User: An aspartate sits amid glutamates and leucines on a mostly helical patch of my target, a DUF2750 domain-containing protein from Oceanospirillaceae.

Target: MRFTPYDEEYAAVPELRGAELLDYFLLRAFETEEVWSLREGKDWMIRDASEHRVMSLWPYKRYASDAALDIWQSGRPDAVALEYFLEDIIPELIADNILFDVMPRNGETGFLISPQKLASIFEGMMDAGEYRLDG

Starting nanobody: DVQLVESGGGLVQPGGSLRLSCAASESISSINLLAWYRQGPGEQRELVAVIFSKGGTFYADSVKGRFTISRDNAKNMVYLLMSNLRPEDTAVYYCNRVYRGPWGQGTQVTVSS

How do they meet?

Expert: That aspartate, target D23, hydrogen-bonds to binder N32 and touches binder L33, V98 and Y99. Binder F52 and F58 rest against target Y24. Numbering runs sequentially along each chain. All structures and outcomes here are computed, so they are plausible but unconfirmed by experiment.

User: What does V50I+Y99M do, in CDR2 and CDR3?

Expert: It is computed to be unfavorable. Binder V50 grazes target L27, while Y99 lies against target D23, L26 and M125. The variant has no reliable pose, so neither mutation can be singled out.

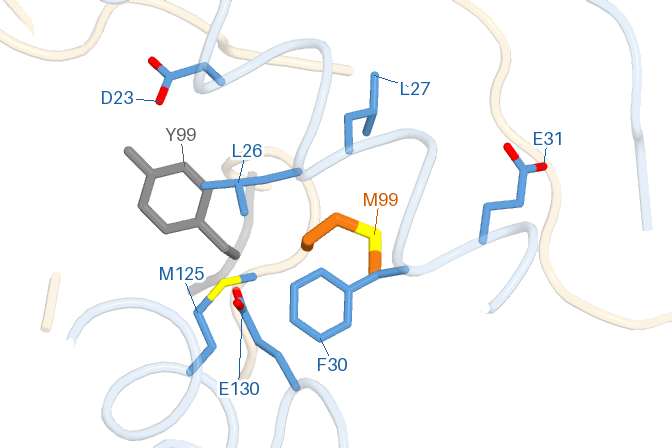
Y99M overlaid on the earlier pose, old side chain gray and new orange, with target residues including D23, L26 and M125 in blue. Only one of the repeated predictions is pictured each time, with dashes for its possible hydrogen bonds; the discussion ignores those that don't recur across predictions.

User: And F52K, in CDR2?

Expert: The predicted effect is negative. The phenylalanine covers target L16, E20 and Y24. The lysine's placement is uncertain, but a charge may suit this partly greasy patch poorly.

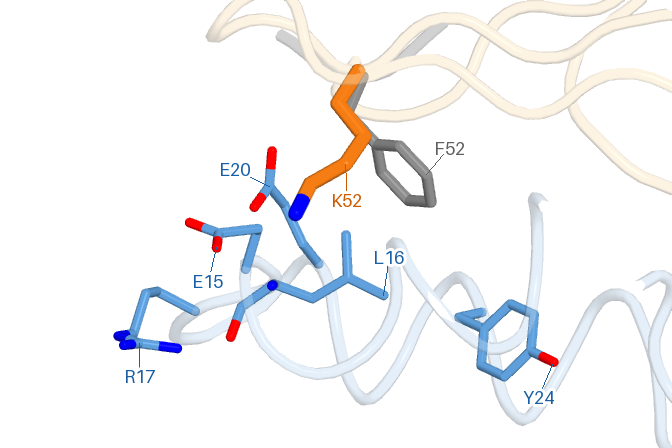
F52K overlaid on the earlier pose, near target L16, E20 and Y24.

User: What about T57E, in the same loop?

Expert: This is computed to be unfavorable. The threonine brushes target E8 and A12. No dependable pose emerges, so repulsion from the acidic surface is only a guess.

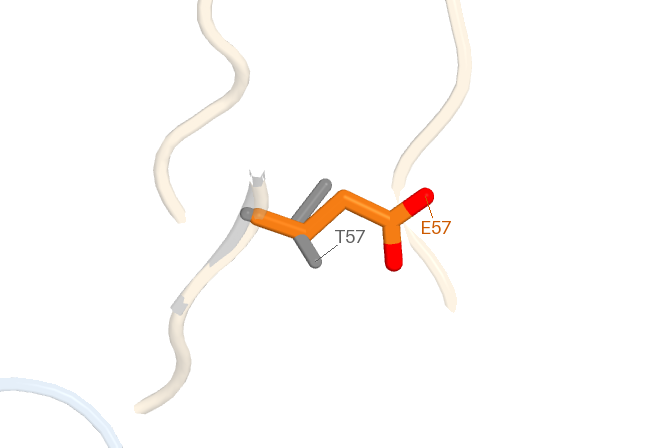
T57E overlaid on the earlier pose, with no target residue close enough to draw.

User: How does K54S+G101A fare, in CDR2 and CDR3?

Expert: The predicted effect is strongly positive, making it the current lead. Binder S54 keeps the lysine's backbone hydrogen bond to target E20 and adds another, while binder S53 gains one and N32 also meets E20. Position 101 still just grazes target A128. Small hydroxyls plausibly suit the carboxylate, though neither mutation is isolated.

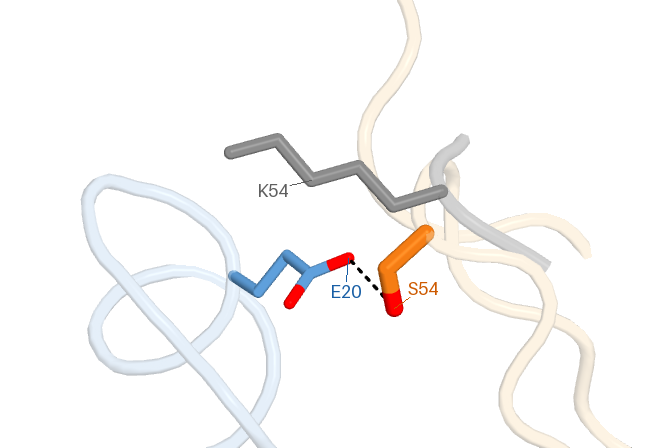
K54S beside target E20.

User: And F52M+R100S+A101H, across those loops?

Expert: That design is computed to be strongly unfavorable. M52 keeps target L16 but loses E20 and Y24, and binder L33 leaves target L27. S100 gains a hydrogen bond to the target's M125 backbone, while H101 finds no steady partner. The lost packing may outweigh the new bond.

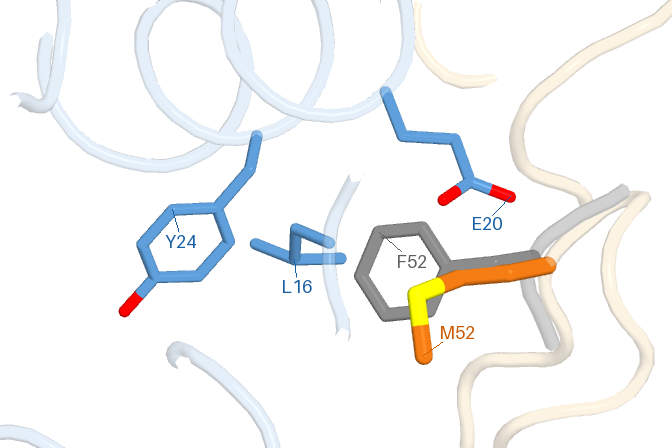
F52M with target L16, E20 and Y24.

User: What about V98G, in CDR3?

Expert: It is computed to be favorable and becomes the current lead. Glycine gives up the valine's packing against target L26, L27 and M125, but the pose shifts and binder R100 forms a salt bridge with target D23. Removing the side chain probably makes room for that arrangement.

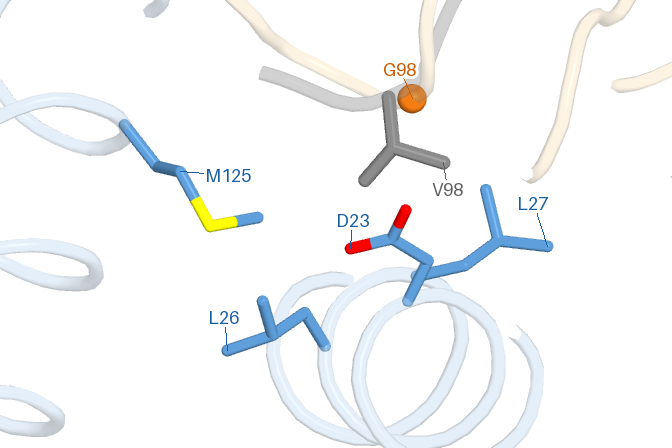
V98G with target D23, L26, L27 and M125.

User: And G98L?

Expert: Here the predicted effect is strongly negative. Leucine presses against target D23, L26, L27 and M125, yet binder R100 loses its salt bridge and Y99 leaves target L27. Extra local packing seems to cost the neighbors more valuable contacts.

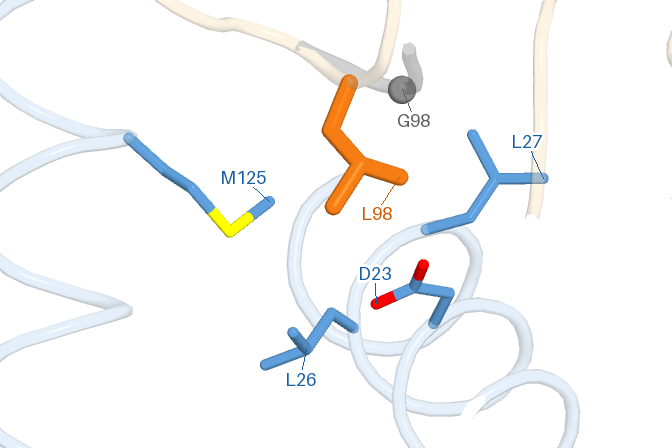
G98L with target D23, L26, L27 and M125.

User: What does S53T do, in CDR2?

Expert: It is computed to be highly unfavorable. Both of the serine's hydrogen bonds to target E20 vanish, and threonine holds no steady contact. Its extra methyl may not fit.

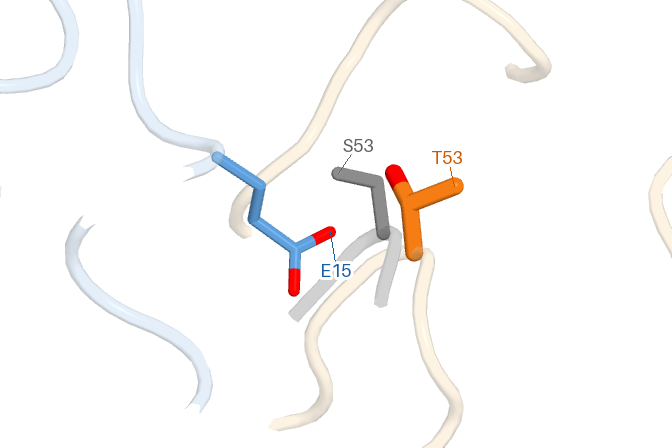
S53T near target E15, with the old binder overlaid on the new pose.

User: How about F58Y, also in CDR2?

Expert: The predicted effect is sharply negative. The phenylalanine nestles among target Y6, E8, E9, Y24 and R28. An added hydroxyl might crowd them, but there is no trustworthy pose to check.

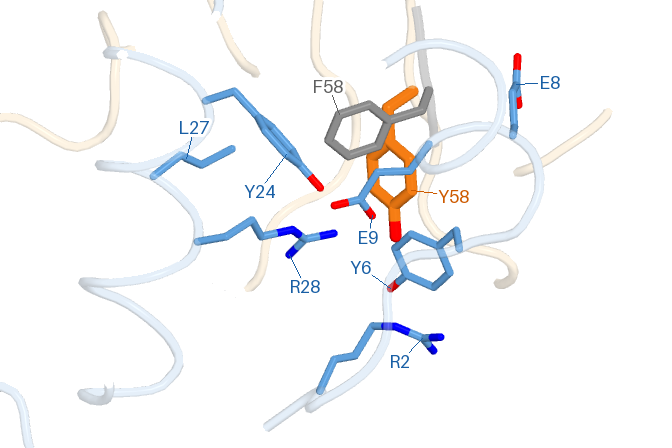
F58Y overlaid on the earlier pose, among target Y6, E8, E9, Y24 and R28.

User: And N32Y+S54K+G98V, spanning all three CDRs?

Expert: Together they are computed to be strongly unfavorable. Y32 loses the asparagine's hydrogen bond to target D23, and K54 keeps only the backbone bond to target E20. V98 packs again as binder R100's salt bridge disappears. Any of these losses could contribute.

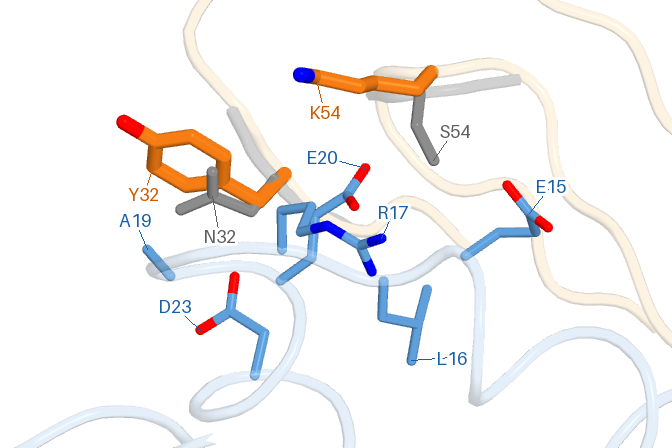
N32Y+S54K near target A19, E20 and D23.

User: What about F52R?

Expert: Its predicted effect is strongly negative. The ring that lies on target L16 and Y24 is gone, and the variant cannot be placed reliably. As with lysine, positive charge seems a poor substitute, even on an acidic target.

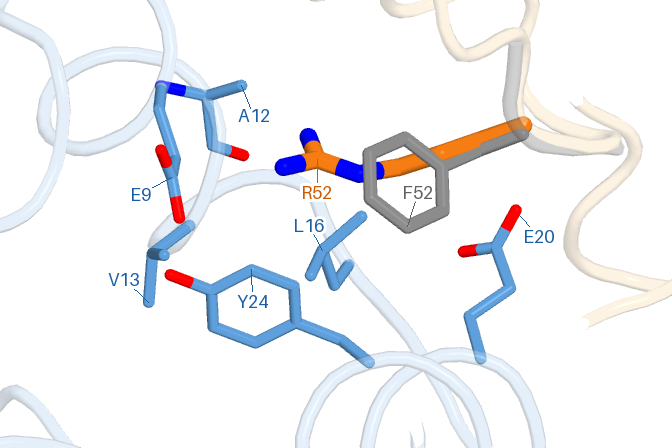
F52R overlaid on the earlier pose, near target L16, E20 and Y24.

User: How does S54R+T57A+G98I fare?

Expert: It is computed to be very unfavorable. R54 trades the hydrogen bonds to target E20 for contact with E15, and A57 still skims target E8. I98 meets target D23 and L27, which binder L33 leaves for target L16. Bulk at 54 or 98 may be responsible, but the effects cannot be separated.

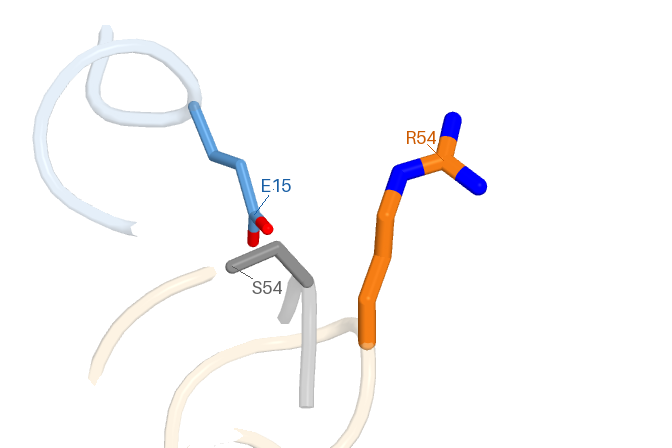
S54R near target E15, with the old binder overlaid on the new pose.

User: And S54E?

Expert: The predicted effect is large and negative. The hydrogen bonds to target E20 go, and the glutamate sits against target E15, where like charges presumably repel.

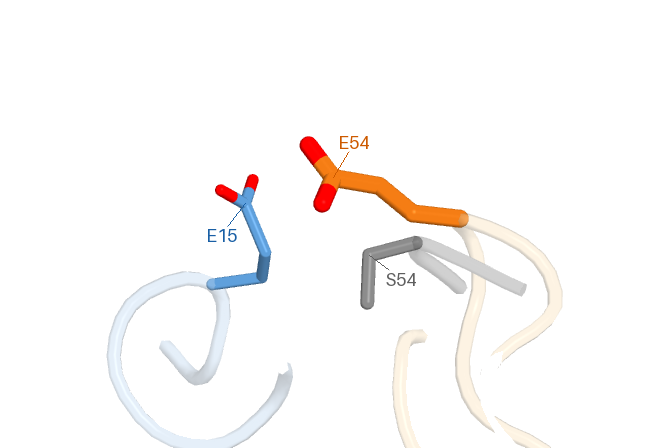
S54E near target E15, with the old binder overlaid on the new pose.

User: What does N32I do, in CDR1?

Expert: This mutation is computed to be strongly unfavorable. Isoleucine touches target A19, E20 and D23 just as asparagine does, but its side chain cannot hydrogen-bond to D23. That suggests the bond matters beyond simply filling the space.

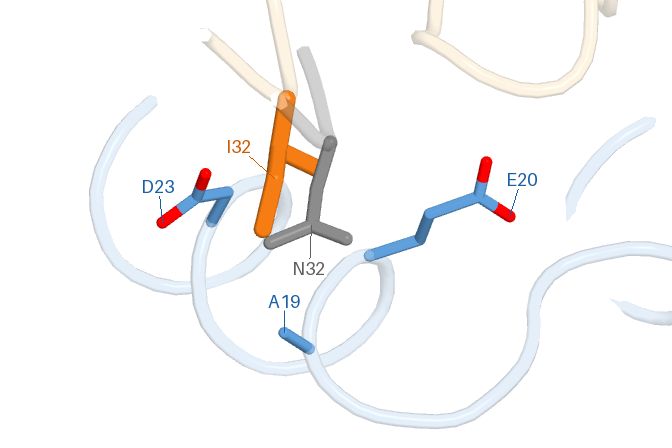
N32I with target A19, E20 and D23.

User: How about G56A+T57R+A101S, in CDR2 and CDR3?

Expert: The predicted effect is positive, and this design becomes the current lead. A56 newly brushes target E15 and L16, R57 grazes target A12 instead of E8, and S101 still skims target A128. Elsewhere, binder A60 gains target Y6 and R100 gains target L26, while F58 loses target R28. These light contacts do not reveal which mutation helps.

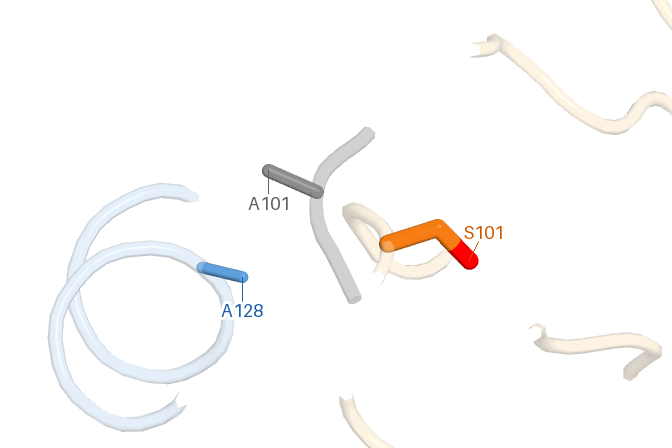
A101S beside target A128.

User: And F52I+S54H?

Expert: The pair is computed to be unfavorable. H54 retains both hydrogen bonds to target E20, but I52 loses target Y24. Binder S53 also drops its backbone bond to E20, and F58 leaves target Y6. The missing ring is a plausible cause, though histidine may contribute.

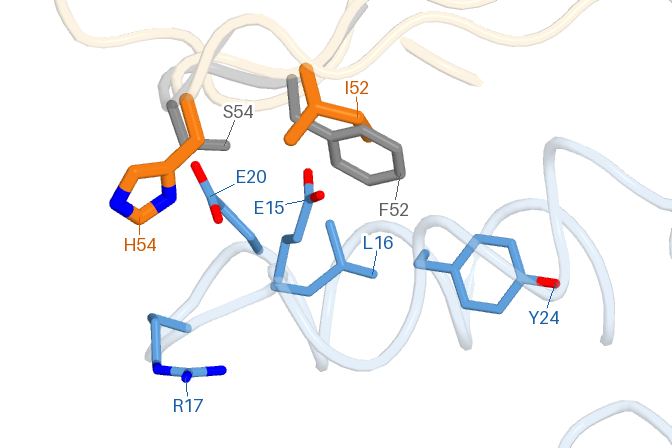
F52I+S54H near target L16, E20 and Y24.

User: What about R100T+S101M, in CDR3?

Expert: The predicted effect is strongly negative. Threonine loses the arginine's salt bridge to target D23 and its packing against L26 and M125, and binder Y99 leaves target L27. M101 only grazes target A128, as before, so losing arginine is the likelier explanation.

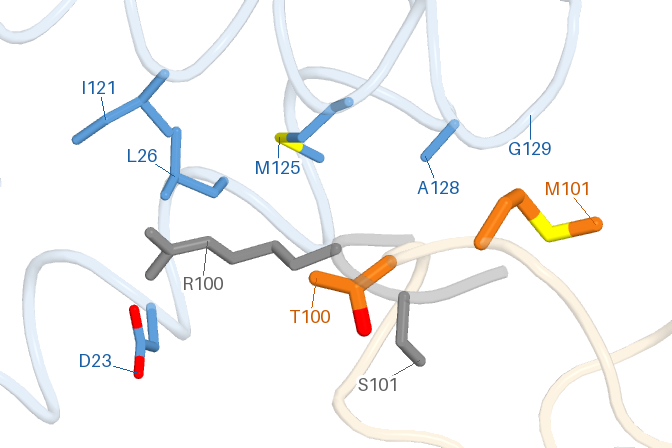
R100T+S101M near target D23, L26, M125 and A128.

User: And F58L+Y99F?

Expert: It is computed to be highly unfavorable. L58 keeps target E9 but loses Y6, E8 and Y24. F99 keeps target F30 and exchanges L27 and E31 for M125, while binder N32 lets go of target D23. New salt bridges, from binder D61 and K64 to target R2 and E8 respectively, apparently cannot compensate.

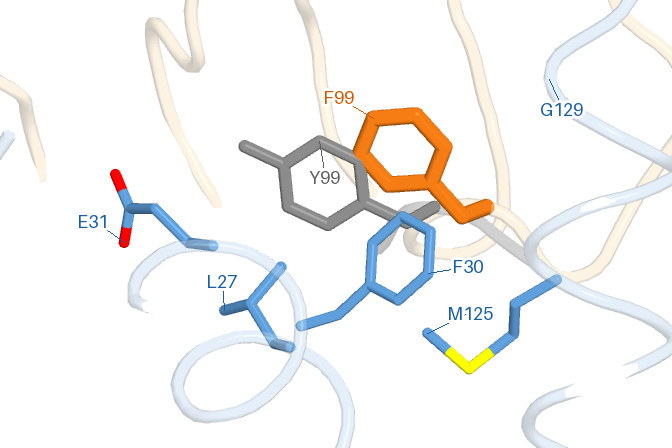
Y99F with target L27, F30, E31 and M125.

User: Which design comes out best overall?

Expert: The one carrying K54S+G56A+T57R+V98G+G101S, computed to be far more favorable than the start, with a confidently predicted interface.

Its sequence: DVQLVESGGGLVQPGGSLRLSCAASESISSINLLAWYRQGPGEQRELVAVIFSSGARFYADSVKGRFTISRDNAKNMVYLLMSNLRPEDTAVYYCNRGYRSPWGQGTQVTVSS

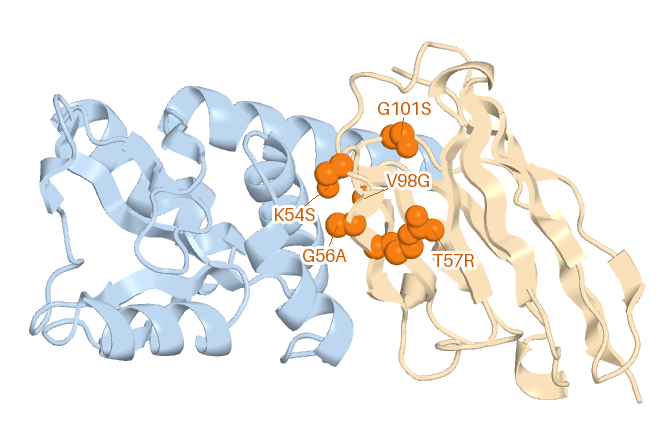
The whole final complex, target pale blue and binder pale orange, with side chains that differ from the start as orange spheres.

User: So what does this target want from a binder?

Expert: The predictions favor well-placed polar partners for two target acids: serines at binder 53 and 54 for E20, and binder N32 and R100 for D23. Glycine at binder 98 appears to let that arginine reach.

They also favor aromatic packing: binder F52 on target L16 and Y24, F58 between target Y6 and Y24, and Y99 against target L27, F30 and E31, although Y99 is never varied alone.

They argue against replacing either phenylalanine, removing the hydrogen bond at binder 32, branching at 53, long charged side chains at 54, glutamate at 57 and bulk at 98. Even one added methyl or hydroxyl can carry a large predicted cost.